# Mutating a nanobody against a Sphingopyxis PilZ protein

The target is a PilZ domain-containing protein from Sphingopyxis.

Target sequence: MANACTTDTEELSPQARRAERATVRGRARYREAGFNPFDVELFDLSSTGFRMITFSRPQIGKQIWVNLPGLQPLEAVIRRADGNSFGCEFVYPLHPSVAAHMQSKLR

Starting nanobody, numbered sequentially rather than by an antibody scheme: QLQLVESGGGLVQAGGSMRLSCAASGSYDGIIDGWHRQAPGKQRELVAAITRFFEYYDDSVKGRFTISRDNTKNTVYLQMNSLKVEDTAVYYCARLVAEGFSLKTYWGQGTQVTVSS

Co-folded model of the target and the binder:
């Protein structure tokens, strides 16, 4: 039976979304149309997004795909940049149990 | 408060070598440690960086400079070989750290490197 879990994930404040977020440290394959793929470093992950480190210069607003271990490529959009740290939002949020599993795997 | 202190700069002849050190206070975990430089009249630029998984070098220094980190001493190094007059600049170390849910970059005060012909 459906419940109100959508209100917990779609309307949460930035502070509440950060409470769901967990530190990770892992490599992921970055893909963008028209460019050769390359590895990036992930350093946090939640059901709605992740932050990554790269010394390439991806542009805010670009649609990208990231390959995480054991998952099909995940579609995301770059939303923020701070030096070489980039905040990205998944186009299709991960189920919370999938996010928790990946947080455990990318320790 | 994290403090970064550079040392090792000075005067060196072209073709020579120099090693810069960046000692960090406390035991903060760095996400990115980097060296930047600023020549007179120019903007500060990233020269080299090191993370858990990657090293980065600007094309102008690739093959000549090596960044490294000694976590037991909480110190980051920049080994600079085959120095050119164009490498003359103030060199700054920087460390990106997570403070709660925010990211913050700490900077050293800088050390002058002068390469004479």
């Amino acid at each position: 039976m459906a419940n109100a879990c959508t209100t917990d994930t779609e309307e949460l404040s930035p502070q509440a979304r950060r409470a769901e977020r967990a530190t990770v440290r892992g490599r992921a394959r970055y893909r963008e149309a028209g460019f050769n793929p390359f590895d990036v470093e992930l350093f946090d992950l939640s059901s709605t997004g992740f932050r990554m480190i790269t010394f390439s210069r991806p542009q805010i607003g670009k649609q990208i795909w990231v390959n995480l271990p054991g998952l099909q490529p995940l579609e995301a959009v770059i939303r923020r940049a701070d030096g070489n740290s980039f905040g990205c939002e998944f186009v299709y949020p991960l189920h919370p149990s999938v996010a928790a599993h990946m947080q455990s795997k990318l320790r | 408060q994290l403090q970064l202190v550079e040392s090792g700069g000075g005067l060196v002849q072209a073709g020579g070598s120099m090693r810069l050190s960046c000692a960090a206070s406390g035991s903060y975990d760095g996400i990115i440690d980097g060296w930047h430089r600023q020549a007179p009249g120019k903007q500060r630029e990233l020269v080299a960086a090191i993370t858990r998984f990657f090293e980065y070098y600007d094309d102008s220094v690739k093959g000549r400079f090596t960044i490294s980190r000694d976590n037991t001493k909480n110190t980051v190094y920049l080994q600079m070989n085959s120095l050119k007059v164009e490498d003359t600049a103030v060199y700054y170390c920087a460390r990106l750290v997570a403070e709660g849910f925010s990211l913050k970059t700490y900077w050293g005060q800088g050390t002058q490197v002068t390469v004479s012909s």

Every structure and outcome here is a computed prediction, not a measurement.

## Step 1: F54S

Phe54, in the binder's CDR2 loop, rests against Arg27, Asp39, Val40 and Glu41 on the target's strands. Serine replaces its ring with a small hydroxyl group.

In the presence of F54S, predicted binding appears greatly diminished, and no reliable complex emerges. Even charged residues offer nonpolar surface along their carbon stems, and serine is probably too small and polar to cover it. The starting design remains the parent sequence, the best design so far and the basis for the next mutation.

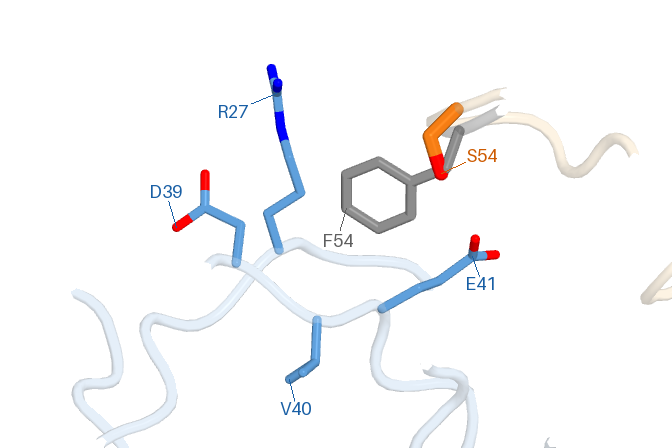
F54S laid onto the parent's pose near target Arg27, Asp39, Val40 and Glu41, with the old side chain gray, the new one orange and target residues blue. Here and below, any dashes link polar atoms that lie close in one sampled model; the text follows the consensus of the predictions, so the two can differ.

## Step 2: F54N

The same binder ring, lying on target Arg27 and Asp39 through Glu41, now becomes asparagine.

If F54N were made, binding would probably be severely compromised. Again the nanobody cannot be placed with confidence. An amide is larger than a hydroxyl but costly to strip of water, which suggests that this site needs nonpolar surface. Phe54 stays.

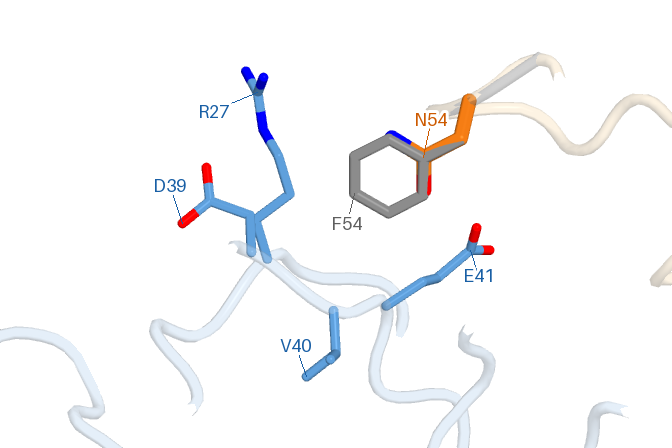
F54N laid onto the parent's pose, with target Arg27, Asp39, Val40 and Glu41.

## Step 3: I31L

Binder Ile31, in CDR1, touches target Phe43 and Ile53. Leucine has the same size but branches one carbon farther from the backbone.

In the I31L variant, predicted recognition of the target is greatly improved over the parent sequence. Leu31 keeps only target Phe43, and binder Leu103 loses its contact with target Arg51, so the contacts do not explain the gain. Leucine's shape may simply sit more comfortably in the loop. I31L is carried forward.

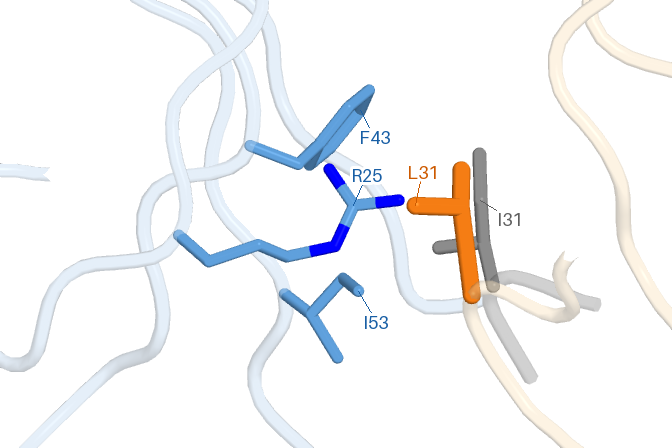
I31L beside target Arg25, Phe43 and Ile53.

## Step 4: F53L

Binder Phe53, in CDR2, spreads over target Arg25, Gly26, Arg27 and Glu41. Leucine is also hydrophobic but has no ring.

With F53L present, modelled binding appears diminished. Leu53 holds on to target Gly26, Arg27 and Glu41 but no longer reaches Arg25. Glycine leaves the target's backbone exposed, and a flat ring probably covers that stretch better than a branched chain. The parent keeps Phe53.

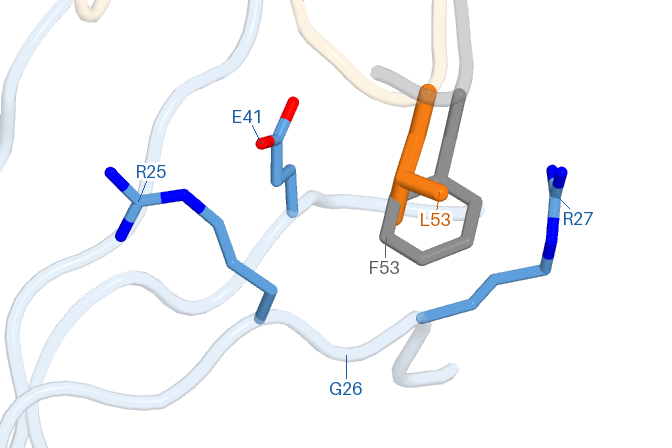
F53L against target Arg25, Gly26, Arg27 and Glu41.

## Step 5: L103D

Binder Leu103, in CDR3, leans on target Phe43. Aspartate puts a negative charge on a side chain of similar shape.

If L103D were made, binding would be expected to weaken. Yet Asp103 still touches target Phe43, and it adds a salt bridge to target Arg51 and a hydrogen bond to target Ser85. These bonds may not repay the cost of drawing a carboxylate out of water and setting it beside an aromatic ring. The mutation is dropped.

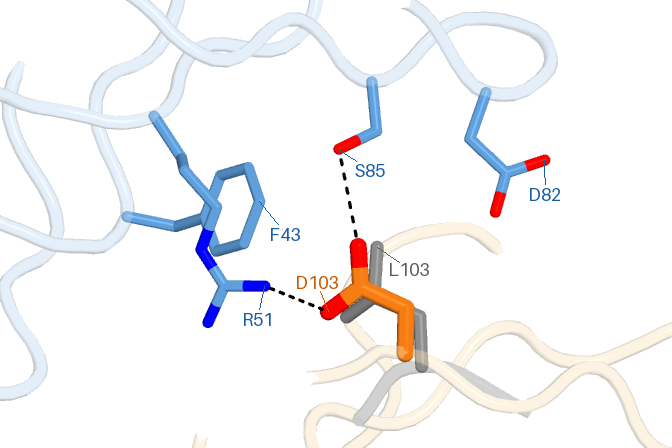
L103D among target Phe43, Arg51, Asp82 and Ser85.

## Step 6: L103F

Binder Leu103, still against target Phe43, is next exchanged for an aromatic ring.

In the L103F variant, computed recognition is far poorer than in the parent sequence, with no dependable binding geometry. Hydrophobicity alone does not seem to suffice: a broad, rigid ring may not fit where leucine does. Leu103 is retained.

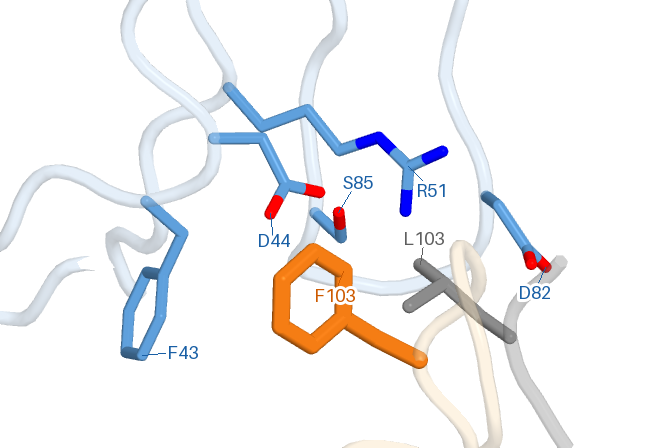
L103F with target Phe43, Asp44, Arg51, Asp82 and Ser85.

## Step 7: L31F

Binder Leu31, whose partner is target Phe43, is enlarged to phenylalanine.

In the presence of L31F, predicted binding appears sharply diminished. Phe31 reaches target Arg25, Glu41, Phe43 and Ile53, and new contacts form elsewhere, including binder Ala98 with target Phe43. However, binder Thr51 loses its hydrogen bond to target Glu41, while binder Phe53 and Phe54 leave target Arg25 and Arg27, respectively. The ring probably gains its own contacts at the expense of CDR2's fit. Leu31 stays.

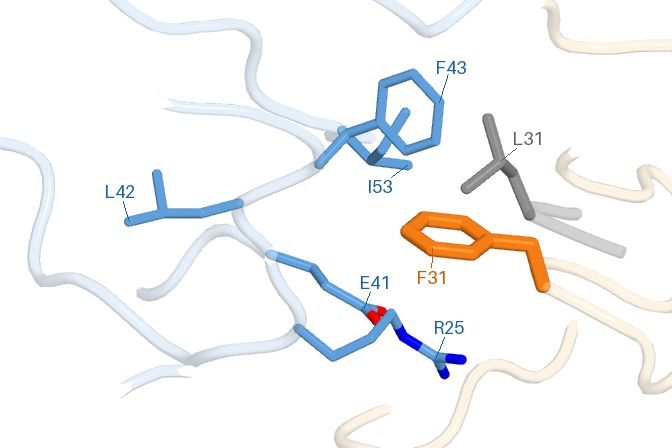
L31F near target Arg25, Glu41, Leu42, Phe43 and Ile53.

## Step 8: A98L

Binder Ala98, in CDR3, makes no consistent contact with the target. Leucine extends its nonpolar reach.

If A98L were made, predicted binding would improve. Leu98 joins binder Leu31 and Leu103 around target Phe43, plausibly filling out a hydrophobic cluster. Elsewhere, binder Leu31 now meets target Arg25, binder Phe101 meets target Ala22, and binder Phe53 gains a backbone hydrogen bond to target Arg27. The added bulk seems to help the other contacts settle. A98L joins I31L in the parent sequence.

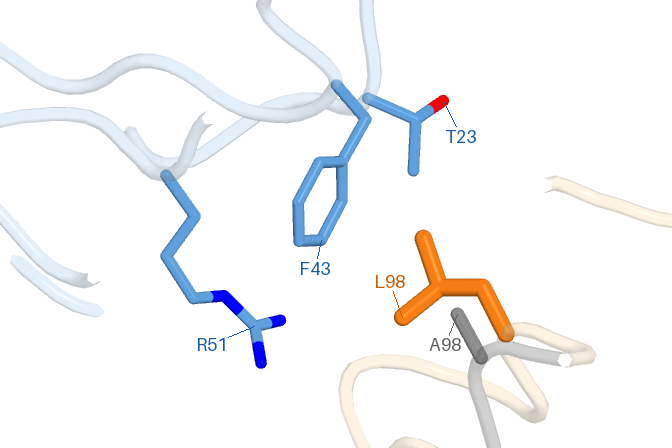
A98L beside target Thr23, Phe43 and Arg51.

## Step 9: Y56I

Binder Tyr56, in CDR2, lies against Phe55 in a target loop. Isoleucine is shorter and branches close to the backbone.

In the Y56I variant, modelled recognition is much poorer than in the parent sequence, and the binder's placement becomes uncertain. Tyrosine's reach and aromatic face probably suit the target's ring in a way that a compact aliphatic group cannot. Tyr56 is kept.

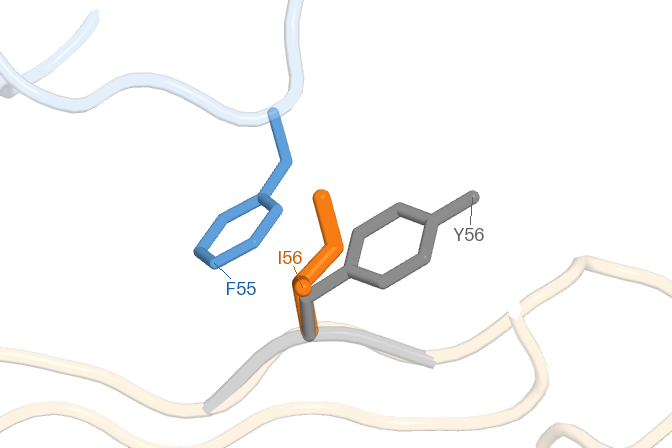
Y56I laid onto the parent's pose, next to target Phe55.

## Step 10: G30N

Binder Gly30, in CDR1, only grazes target Arg25. Asparagine adds a polar side chain where there was none.

With G30N in place, computed binding appears strongly diminished, and there is no trustworthy complex to inspect. So slight an original contact does not explain the loss. Glycine may allow a tight fit or a loop shape that positions the neighboring binder Leu31. The parent sequence is unchanged.

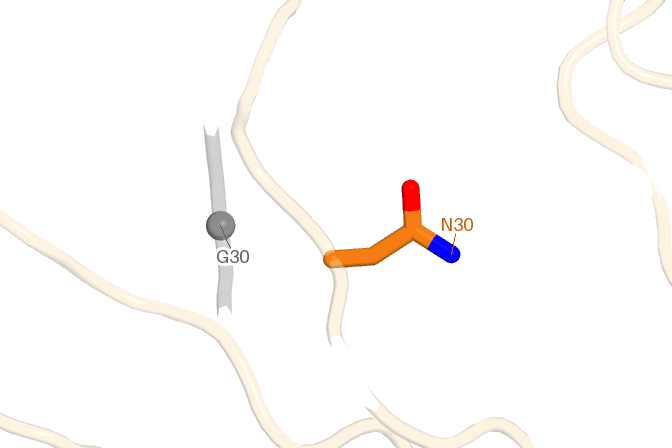
G30N, with no target residue close enough to be drawn.

## Step 11: F53Q

Binder Phe53 covers target Arg25 through Arg27 and Glu41, now with a backbone hydrogen bond to Arg27. Glutamine offers a flexible chain ending in an amide.

If F53Q were made, binding would probably be badly compromised. The prediction yields no convincing arrangement of the two proteins. Glutamine could in principle form the same backbone bond, so the likelier loss is the flat nonpolar face that holds this segment in place. Phe53 remains.

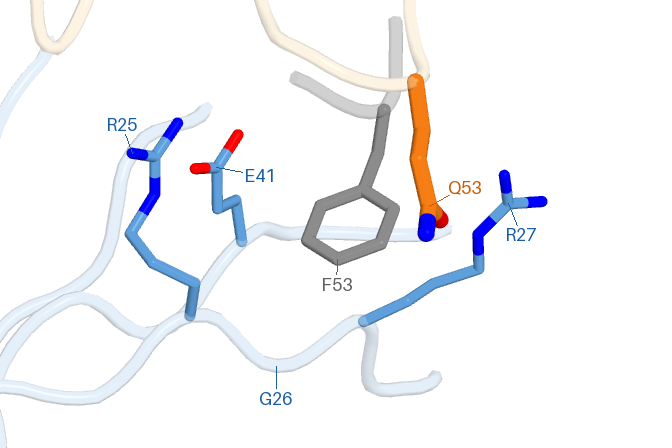
F53Q laid onto the parent's pose, with target Arg25, Gly26, Arg27 and Glu41.

## Step 12: Y56N

Binder Tyr56 trades the ring that touches target Phe55 for a short amide.

In the Y56N variant, predicted recognition falls far below that of the parent sequence. Asn56 hydrogen-bonds to the backbone of target Asp39, and the nanobody shifts. Binder Leu31, Ile32 and His36 pick up target Ile53, Thr54 and Phe55, respectively. Meanwhile binder Leu31 leaves target Arg25, binder Ala49 leaves target Phe55, and binder Thr51 loses its bond to target Glu41. Together with Y56I, this suggests that the aromatic ring helps set the binder's orientation. Y56N is discarded.

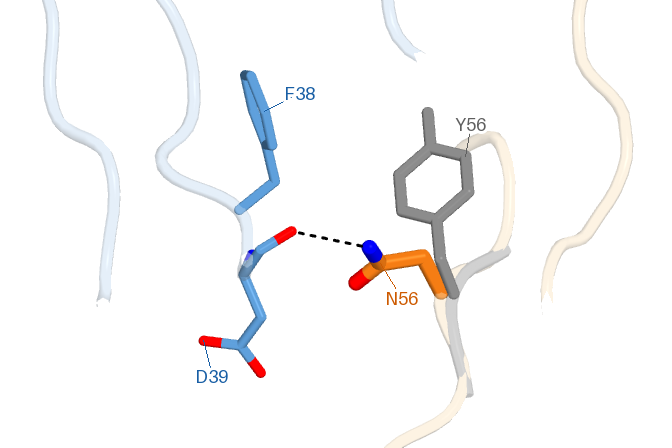
Y56N near target Phe38 and Asp39, with the old binder laid onto the new pose.

## Step 13: F53W

Binder Phe53, on target Arg25, Gly26, Arg27 and Glu41, becomes the larger aromatic tryptophan.

In the presence of F53W, modelled binding appears greatly reduced, with no well-defined docking. Being aromatic is apparently not enough. The indole may be too wide for a space that suits a phenyl ring, and the parent keeps Phe53.

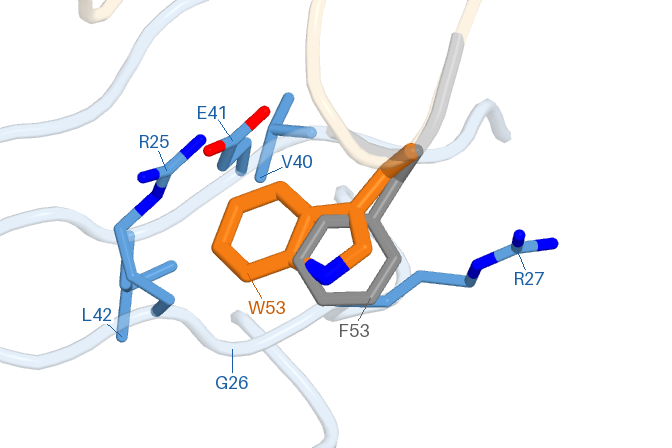
F53W laid onto the parent's pose, with target Arg25 through Arg27 and Val40 through Leu42.

## Step 14: F54L

Binder Phe54 contacts target Arg27, Asp39, Val40 and Glu41. Leucine swaps its ring for a smaller, branched hydrocarbon.

If F54L were made, binding would be expected to improve. Leu54 gives up target Arg27, keeps Asp39 through Glu41, and adds target Ile53 and Phe55. Binder Phe53 gains a backbone hydrogen bond to target Glu41, and binder Leu98 reaches target Thr23. Leucine preserves the nonpolar character that serine and asparagine lack, and its shape may let CDR2 sit closer to the target's strand. F54L is carried forward.

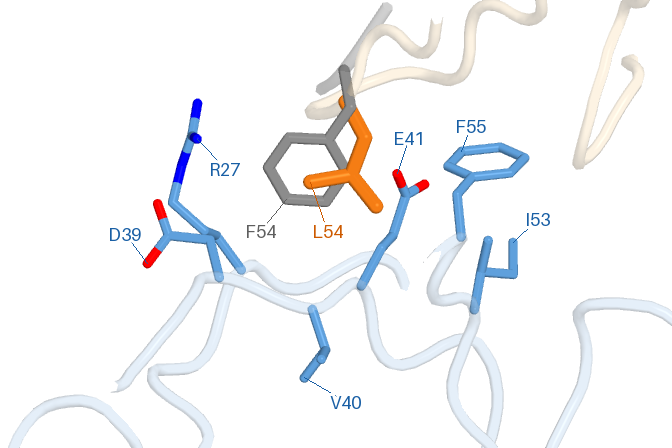
F54L among target Arg27, Asp39, Val40, Glu41, Ile53 and Phe55.

## Step 15: F53R

Binder Phe53 still lies across target Arg25 through Arg27 and Glu41, with backbone hydrogen bonds to Arg27 and Glu41. Arginine brings length and a positive charge.

In the F53R variant, computed recognition is far weaker than in the parent sequence, and no credible complex results. Although target Glu41 offers an opposite charge, target Arg25 and Arg27 may repel the new side chain, compounding the loss of the ring's fit. The mutation is set aside.

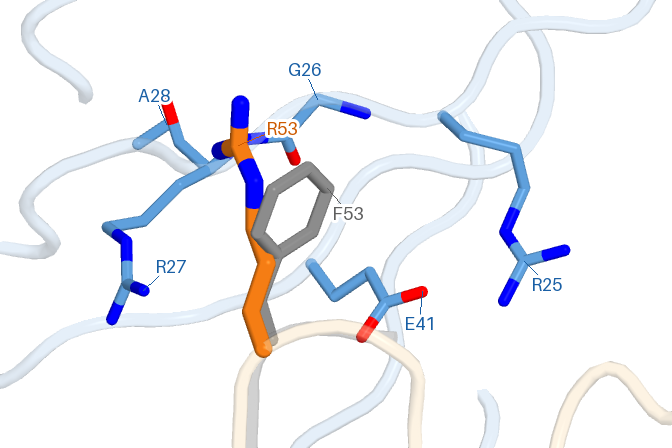
F53R laid onto the parent's pose, with target Arg25 through Ala28 and Glu41.

## Step 16: A49L

Binder Ala49, in CDR2, touches target Phe55 with only a methyl group for a side chain. Leucine adds nonpolar bulk.

With A49L present, predicted binding appears heavily diminished, and the nanobody finds no assured position. Binder Ile32, Leu46, Thr51, Leu54 and Tyr56 already surround that target ring, so leucine probably crowds it out. The same substitution helps at binder position 98, where there seems to be room to fill. Ala49 stays.

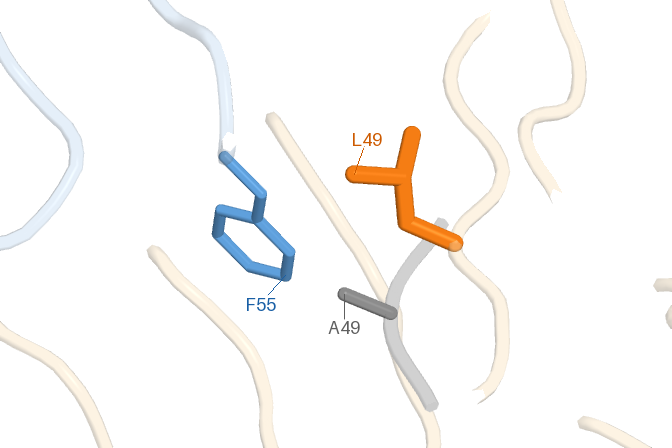
A49L next to target Phe55.

## Step 17: L103M

Binder Leu103, against target Phe43, becomes methionine, which is unbranched and more flexible.

If L103M were made, binding would probably be about the same. Met103 keeps target Phe43 and also touches target Asp82 and Ser85, with no evident benefit. A pliable nonpolar chain seems acceptable where a charge or a ring is not. The parent sequence retains Leu103.

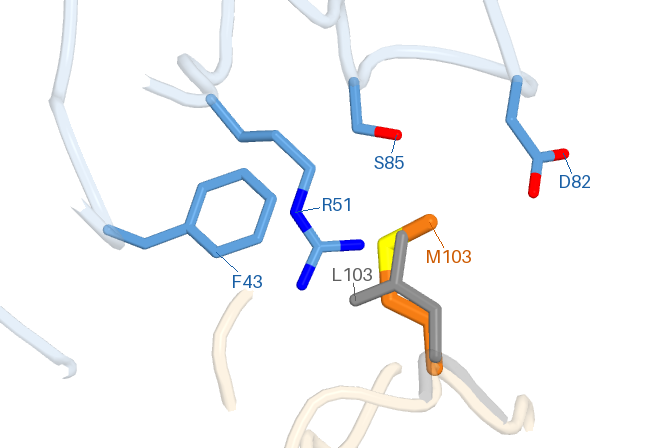
L103M with target Phe43, Arg51, Asp82 and Ser85.

## The resulting design

The best design is I31L/F54L/A98L. It is predicted to bind far better than the starting nanobody, and its interface is modelled with confidence.

Final sequence: QLQLVESGGGLVQAGGSMRLSCAASGSYDGLIDGWHRQAPGKQRELVAAITRFLEYYDDSVKGRFTISRDNTKNTVYLQMNSLKVEDTAVYYCARLVLEGFSLKTYWGQGTQVTVSS

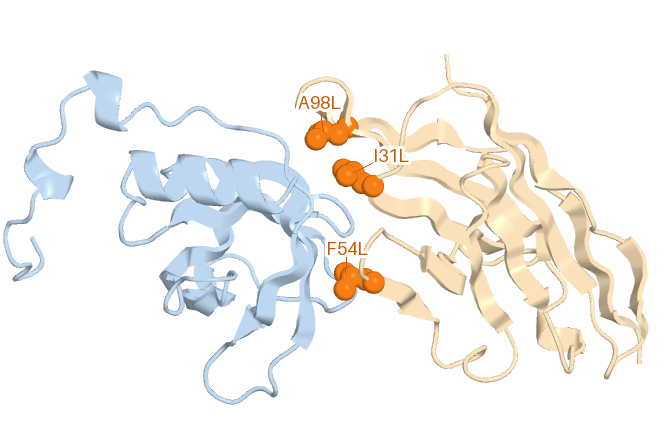
The whole final complex, with the target pale blue, the binder pale orange and the I31L/F54L/A98L side chains as orange spheres.

## What this target wants from a binder

The predictions favor closely fitted nonpolar side chains on three patches of the target. Around target Phe43, they favor leucines at binder positions 31, 98 and 103, with methionine an equal alternative at 103. Along target Arg25 through Arg27 and Asp39 through Glu41, they favor binder Phe53, which outperforms every replacement tried, beside a hydrophobic residue at 54, preferably leucine. Hydrogen bonds from binder Thr51 and the Phe53 backbone accompany this packing. Around target Phe55, they favor the binder's aromatic Tyr56 and small Ala49. Binder Ile32, Leu46, Thr51, Arg52 and Phe101 also contact the target, but their preferences are untested.

In the binder, the predictions argue against polar or charged replacements at 53, 54, 56 and 103, and against giving up the ring at 53 or 56. They also disfavor asparagine in place of Gly30 and excess bulk, namely phenylalanine at 31 or 103, leucine at 49 and tryptophan at 53. Added contacts, even a salt bridge, are no guarantee of progress: the favored mutations adjust hydrophobic shape while keeping CDR2 seated on the target.